Tuning a nanobody against 5-carboxymethyl-2-hydroxymuconate isomerase

The target, 5-carboxymethyl-2-hydroxymuconate isomerase from Pseudomonadota: MPHLIIEYSGNLTDFDTSGALKALNQAVAASGQVADTLDIKARAVRQDTYFVGEPGEDQTRHGFVHVTLLLLAGRTPQAKLAISQSLMEVLQTLHYPPSLRVQFSVELRDMERETYGKAFRPASA

The starting binder, a 125-residue nanobody: EVQLVESGGGLVEAGGSLRLSCVASGLTPRTAGMAWFRQVPGQEREFVSHIGLVLGLTYYADSVKGRFTISRDNAKNAMYLQMNELKPDDTAVYYCAAMELYLGELTSPEGYDFWGQGTQVTVSS

Structure prediction before any mutation:
């Protein structure tokens, strides 16, 4: 039941969020750690208000992309590390404004199985 | 502990080709990527190419794009650099490096935790 969230600084103009979401979902699917790949739900959230570093830093020169992947608990540390590293590989291949130093981060979080709910409503045409 | 051994360097005429090899031992699931750097005496180590160890995604310095190809043989724990259309400016000692976790920049020597001893490449005009 993976939930993938991209949070990115608003100065990443022309950031291809659709391409990033597709590539990141493909990396999660390729891990072999998700039985039904339709369960992978990804979204991107632009951060219009943000601050990098300390006061005095030139905010026009810094950007960031942070990816959170929420997974139901139970995977091994090695499996989660491989997923985290694959997402980092994807992030570093994407296009960013050349005037910015862009910081990338990936965080995996386990969701509690005993409190997670899931259902679906069939499409009715 | 990760140990890296480079081979395949030598003397080659401009326009020629060389294939470098890096054999790794002690790789763990924490090893995120491998790279080639090069160094001319009196200068800082220069990034050449990087390969991620989970997806195999590659990244190249602009100066070598289209001429160099990084690749990996997972079964042999070996990384290769195919260098084509060599120029005198490619003359350097080439180092294999390995990165534990993506906690640094992939194009910076400071992001790499383990280094080989280097192999000399000399391109004559």

The site centres on a helical stretch of the target, from Leu81 to Thr93. The binder's CDR2 loop hydrogen-bonds through its backbone to target Glu89 and rests against Ser86, Val90 and Thr93. CDR1 meets target Gln85, while CDR3 reaches from Leu81 to Gln92 and forms a salt bridge with target Arg101.

Residues are numbered sequentially along each chain, not by an antibody scheme. All structures and binding effects here are computed, not measured. Each variant is built on the best design so far, the incumbent, and compared with it.

1. What is the predicted binding outcome of G52N+L57D+E105D? Result: a large reduction, with no reliable pose. In the incumbent, binder Leu57 lies against target Glu89, Val90 and Thr93. Aspartate would put a negative charge beside that glutamate, a plausible problem, though the other swaps may share the blame. The starting design stays.

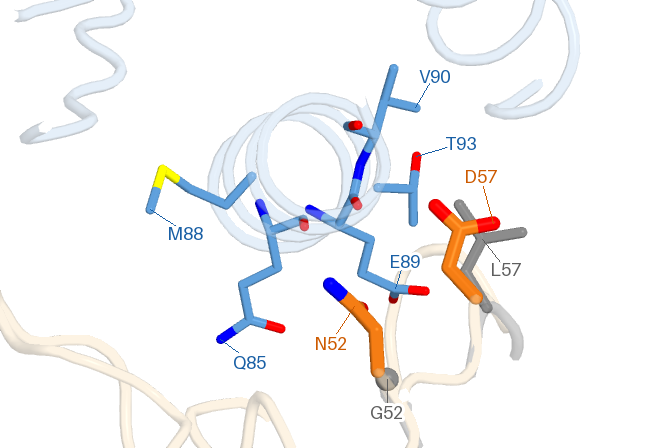
L57D and G52N laid onto the earlier pose near target Glu89, Val90 and Thr93, with old side chains gray, new ones orange and target residues blue. In every panel, a dashed line is a polar contact in that particular model; the text counts only contacts that most of the models share.

2. How is the modelled effect of P29T+G52E best characterised? Result: strongly unfavourable, and the variant cannot be placed with confidence. Binder Pro29 and Gly52 only graze the target beforehand. Glycine has no side chain, so a glutamate at 52 could both crowd the loop and repel nearby target Glu89.

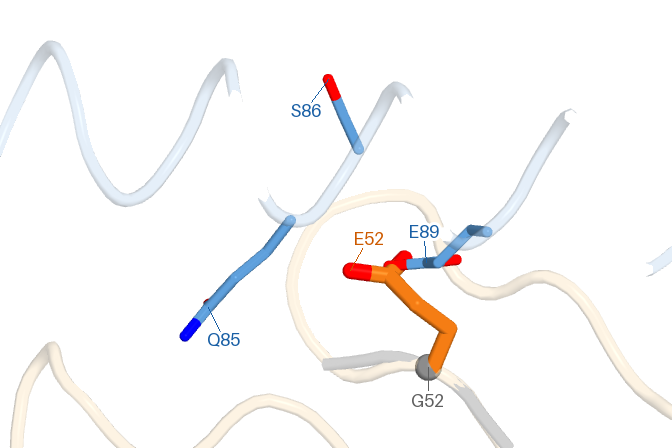
G52E laid onto the earlier pose, with target Gln85, Ser86 and Glu89.

3. Is the G111S variant predicted to bind less well than the incumbent? Result: no, better. Neither glycine nor serine at this CDR3 position keeps steady contact with the target, so the contacts do not explain the gain. Serine may restrain a flexible loop. G111S is carried forward.

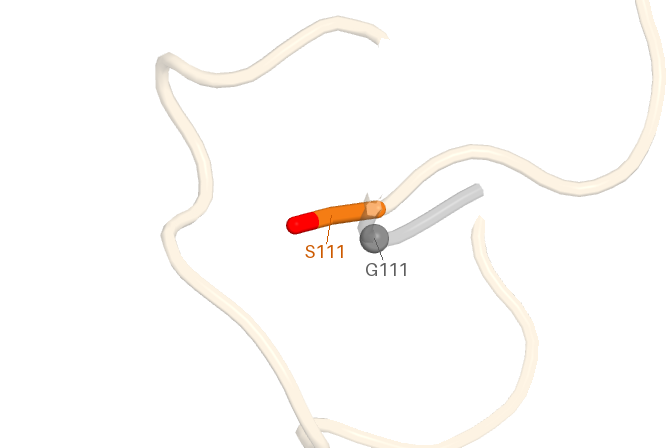
G111S, with no target residue close enough to draw.

4. How would R30K+G52R change the interaction? Result: it is predicted to weaken it greatly, leaving no dependable pose. The incumbent's Arg30 has a backbone hydrogen bond with target Gln85, and lysine at least preserves its charge. Fitting arginine into the space of binder Gly52 seems the likelier trouble, but neither swap is tested alone.

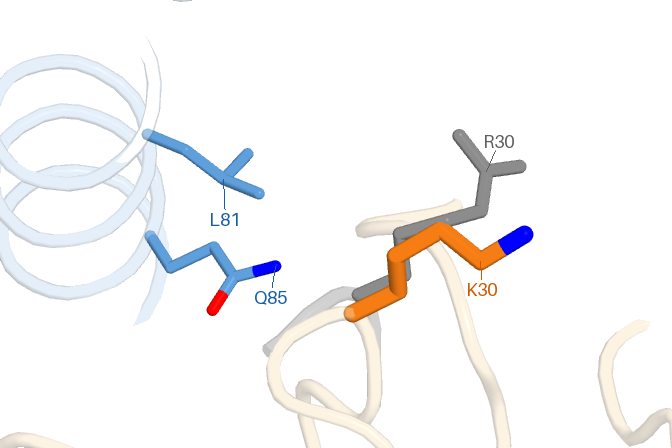
R30K laid onto the earlier pose, with target Leu81 and Gln85.

5. True or false: V54Y is expected to outperform the incumbent? Result: false, the two roughly tie. In CDR2, tyrosine keeps valine's contacts with target Ser86 and Glu89 and extends to Ala82 and Gln85. Binder Leu101 and Tyr102 gain contacts with Gln85 while binder Arg30 and Ala32 lose theirs, so the changes may cancel. The swap is not kept.

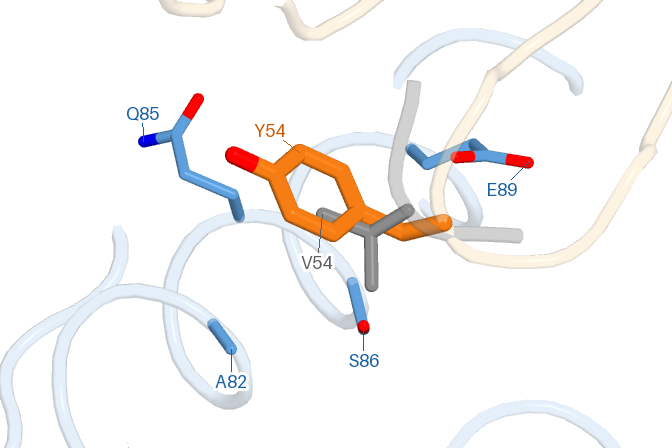
V54Y beside target Ala82, Gln85, Ser86 and Glu89.

6. What is the computed binding outcome of L53F+V54Y+L106I? Result: a large improvement. Binder Tyr54 again covers target Ala82, Gln85 and Ser86, and Phe53 retains leucine's backbone bond to Glu89. In CDR3, Ile106 and Gly104 gain backbone hydrogen bonds with target Gln92, although Glu105 loses its salt bridge. Since V54Y alone ties, the gain appears to need one or both companion swaps. All three are carried forward.

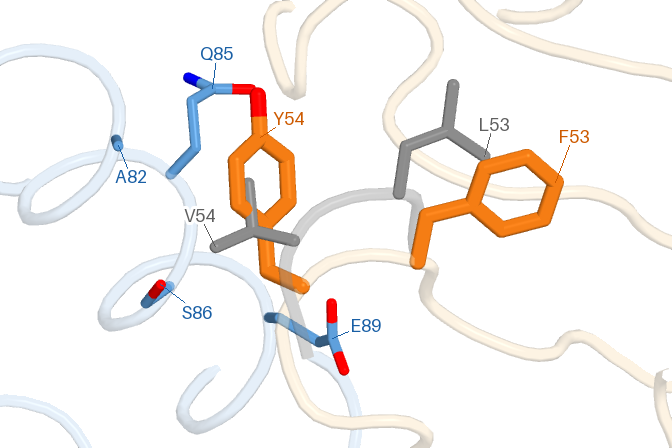
V54Y and L53F beside target Ala82, Gln85, Ser86 and Glu89.

7. What sort of effect does L55H+L57H+Y102I have on predicted binding? Result: a very unfavourable one, and no trustworthy pose emerges. The incumbent's Leu55 sits against target Ala27, Ser86 and Glu89, and its Leu57 covers Val90. Polar histidines probably suit these spots poorly, while isoleucine lacks the ring and hydroxyl of binder Tyr102.

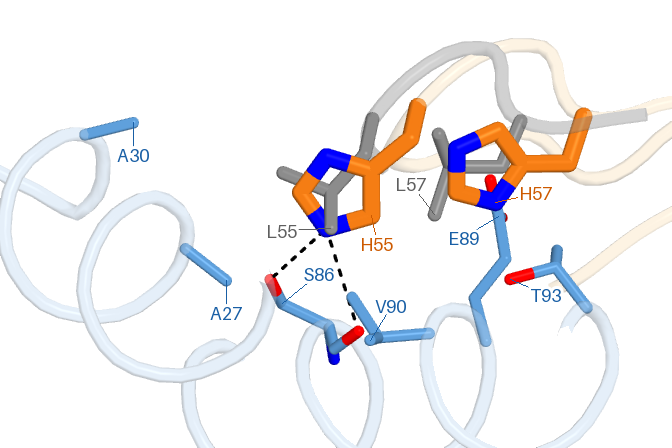
L55H and L57H near target Ala27, Ser86, Glu89, Val90 and Thr93.

8. Is F53R+Y54I+T58H expected to bind less well than the incumbent? Result: yes, less well. Binder Arg53 hydrogen-bonds to target Gln85, but the position loses its backbone bond to Glu89. Binder Ile54 falls short of Gln85, and CDR3 loses backbone bonds to Gln85 and Gln92. The Glu105 salt bridge returns, apparently without making up the difference.

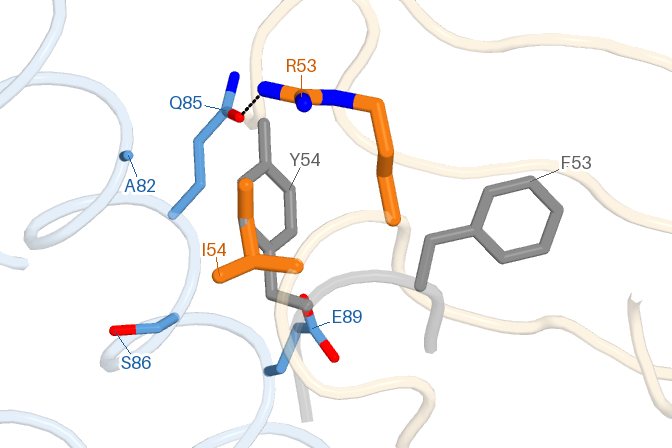
Y54I and F53R beside target Ala82, Gln85, Ser86 and Glu89.

9. How would P29S change the modelled interaction? Result: it likely wouldn't. This CDR1 position has no lasting contact with the target as proline or as serine, which suggests that proline's rigid ring is dispensable here. The incumbent keeps Pro29.

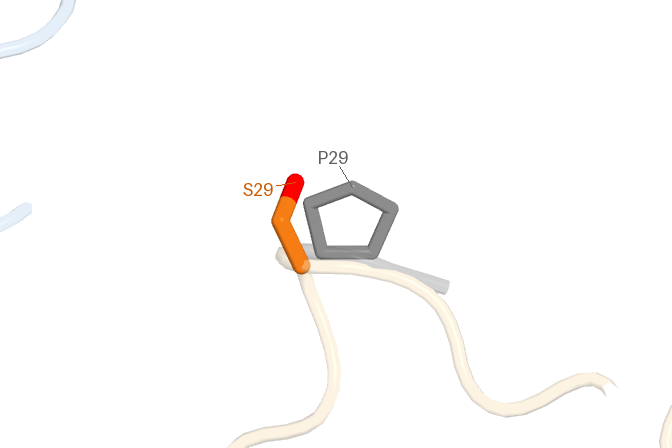
P29S, with no target residue near enough to show.

10. True or false: L55F+L57I+G104P would beat the incumbent in predicted binding? Result: false, it falls far short and has no convincing pose. The CDR2 swaps stay hydrophobic but change the shapes facing target Ala27 and Val90. Proline restricts the backbone and removes its amide hydrogen where binder Gly104 bonds to target Gln92. Any of these could be responsible.

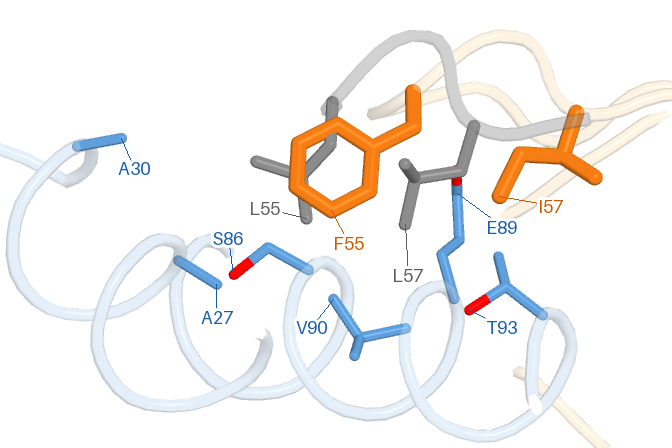
L55F and L57I near target Ala27, Ser86, Glu89, Val90 and Thr93.

11. What does Y54G+Y59N do to computed binding? Result: it brings a large reduction. Binder Gly54 keeps the backbone bond to target Glu89 but has no side chain to cover Ala82, Gln85 and Ser86. Binder Asn59 only brushes target Thr93, where tyrosine sits snugly. Lost packing is a likely cause, along with lost CDR3 bonds to Gln85 and Gln92.

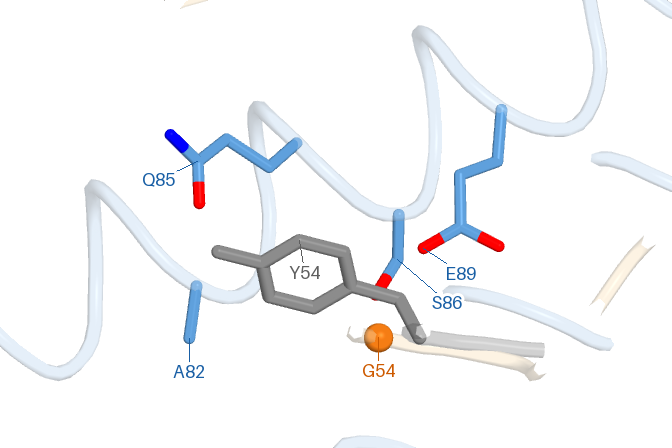
Y54G beside target Ala82, Gln85, Ser86 and Glu89.

12. How is the predicted effect of L55M+E105S best described? Result: favourable, binding improves. Binder Met55 keeps leucine's contacts with target Ala27, Ser86 and Glu89, and its longer, flexible chain also reaches Ala30. Binder Ser105 replaces a glutamate that by now only skims the target. The extra nonpolar packing is an appealing explanation, though removing the charge may also help. Both swaps are carried forward.

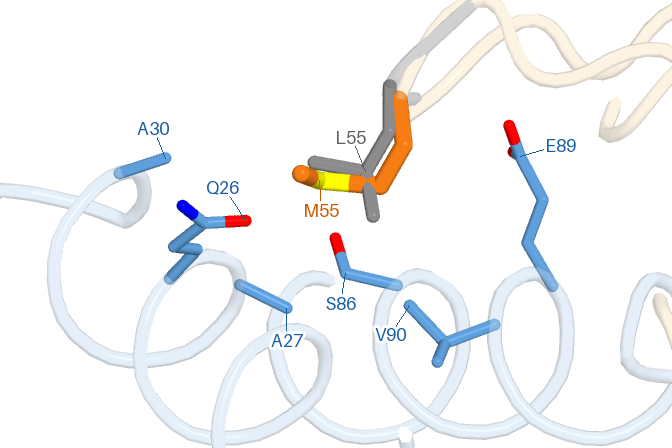
L55M among target Gln26, Ala27, Ala30, Ser86, Glu89 and Val90.

13. Is P29V+F53L modelled to bind less well than the incumbent? Result: yes, far less well. Binder Leu53 loses the backbone bond to target Glu89. Binder Met55 also slips off Ser86, and Tyr102 gives up its Met88 contact and its hydrogen bond to Glu89. Position 29 still has no steady contact and tolerates serine, so Phe53 may be what braces these loops, although valine is not cleared.

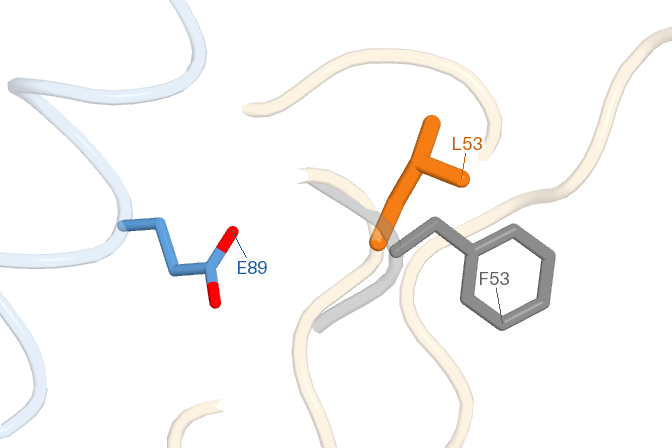
F53L beside target Glu89.

14. How would Y54S+M55K+Y102S alter the interaction? Result: it is expected to weaken it sharply, and the pose becomes uncertain. The serines remove the binder rings that lie along target Ala82, Gln85 and Met88, while lysine would bring a charge to nonpolar Ala27 and Ala30. Each change looks costly, but their shares cannot be separated.

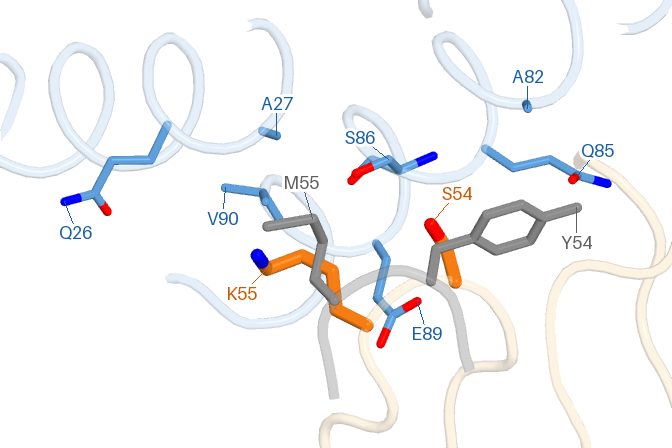
M55K and Y54S near target Ala27, Ala82, Gln85, Ser86 and Glu89.

15. True or false: Y59V is predicted to outperform the incumbent? Result: false, it underperforms. Both tyrosine and valine at this CDR2 position rest against target Thr93, so the contacts give no clear reason. The broad ring may simply cover that end of the site better. The incumbent keeps Tyr59.

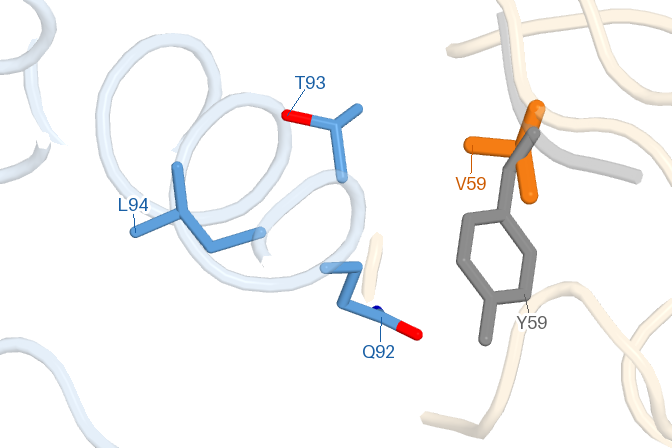
Y59V beside target Gln92, Thr93 and Leu94.

16. What is the expected binding outcome of G52L+G56N+G104M? Result: a large reduction, without a credible pose. In the incumbent, Gly56 and Gly104 make backbone bonds to target Glu89 and Gln92 respectively, and Gly52 lies near Glu89. Glycine permits tight turns and close approach, so added side chains may distort either loop.

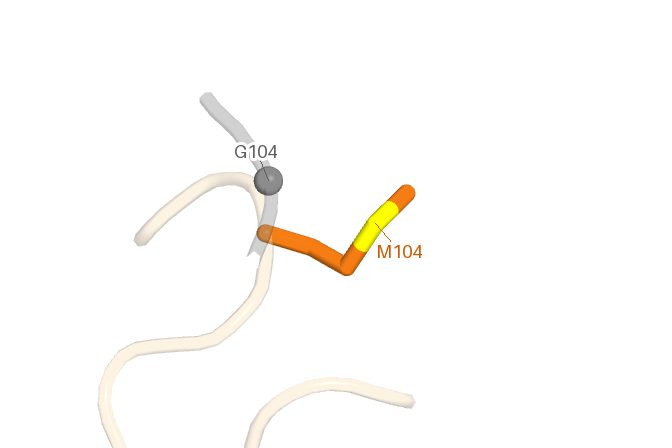
G104M, with no target residue within drawing range.

17. What sort of effect does L57F+L101M+Y102L have on modelled binding? Result: a strongly unfavourable one. Binder Phe57 keeps leucine's packing partners but loses the backbone bond to target Glu89. In CDR3, Met101 hardly reaches target Leu81 and Gln85, Leu102 lacks tyrosine's Gln85 packing and Glu89 hydrogen bond, and Ile106 loses its bond to Gln92. Hydrophobic character alone seems insufficient.

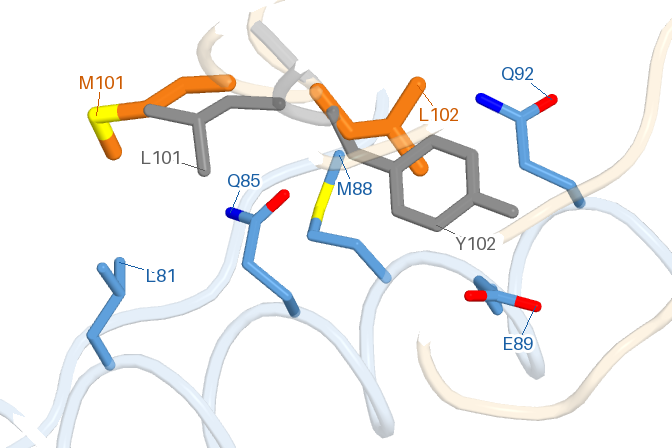
Y102L and L101M near target Leu81, Gln85, Met88, Glu89 and Gln92.

18. Is Y54E+T58S predicted to bind less well than the incumbent? Result: yes, far less well. Binder Glu54 touches the same target residues as tyrosine, yet Tyr102 loses its hydrogen bonds to target Gln85 and Glu89. Position 58 is peripheral either way, so the likelier cause is trading a ring for a negative charge near Glu89.

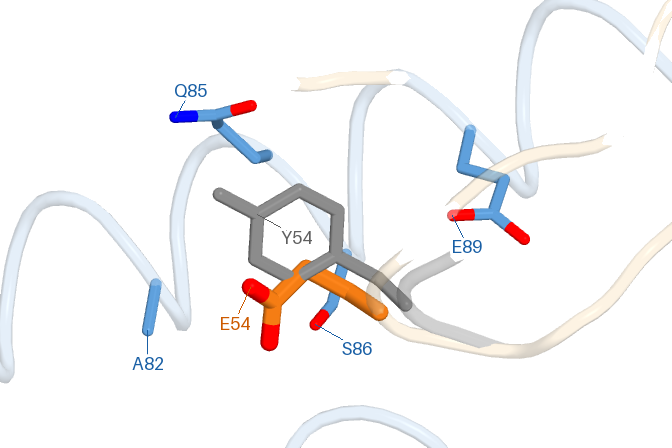
Y54E beside target Ala82, Gln85, Ser86 and Glu89.

The best design overall is variant 12, which carries L53F+V54Y+L55M+E105S+L106I+G111S. It is predicted to bind far better than the starting nanobody, and its interface is modelled with confidence.

Its sequence: EVQLVESGGGLVEAGGSLRLSCVASGLTPRTAGMAWFRQVPGQEREFVSHIGFYMGLTYYADSVKGRFTISRDNAKNAMYLQMNELKPDDTAVYYCAAMELYLGSITSPESYDFWGQGTQVTVSS

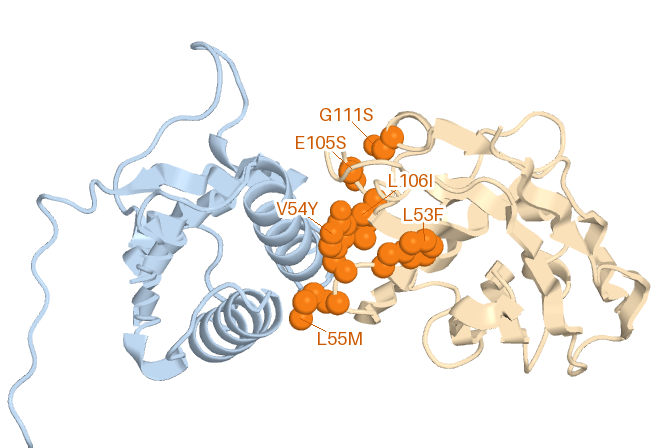
The whole final complex, with the target pale blue, the binder pale orange and side chains that differ from the start as orange spheres.

So what does this target want from a binder? The predictions favour a CDR2 loop whose backbone, from position 53 to 57, hydrogen-bonds to target Glu89, with uncharged side chains covering the surface around it. That means aromatic Phe53 and Tyr54, flexible Met55 reaching target Ala27 and Ala30, Leu57 on Val90 and Thr93, and Tyr59 on Thr93. Tyr54 brings no gain alone, yet every variant that replaces it does worse.

In CDR3, the predictions favour Leu101 against target Leu81, Tyr102 across Gln85, Met88 and Glu89, and backbone bonds from Gly104 and Ile106 to Gln92. Binder Ser111 helps without steady target contact, and the salt bridge to target Arg101 appears dispensable.

They disfavour adding a side chain at binder Gly52, placing charges at positions 53 to 57, and removing the rings at 53, 54, 59 or 102. Binder Gly56 and Gly104 also look best left alone. Most of these warnings come from swaps made together, so they are firmer as a pattern than for any single residue.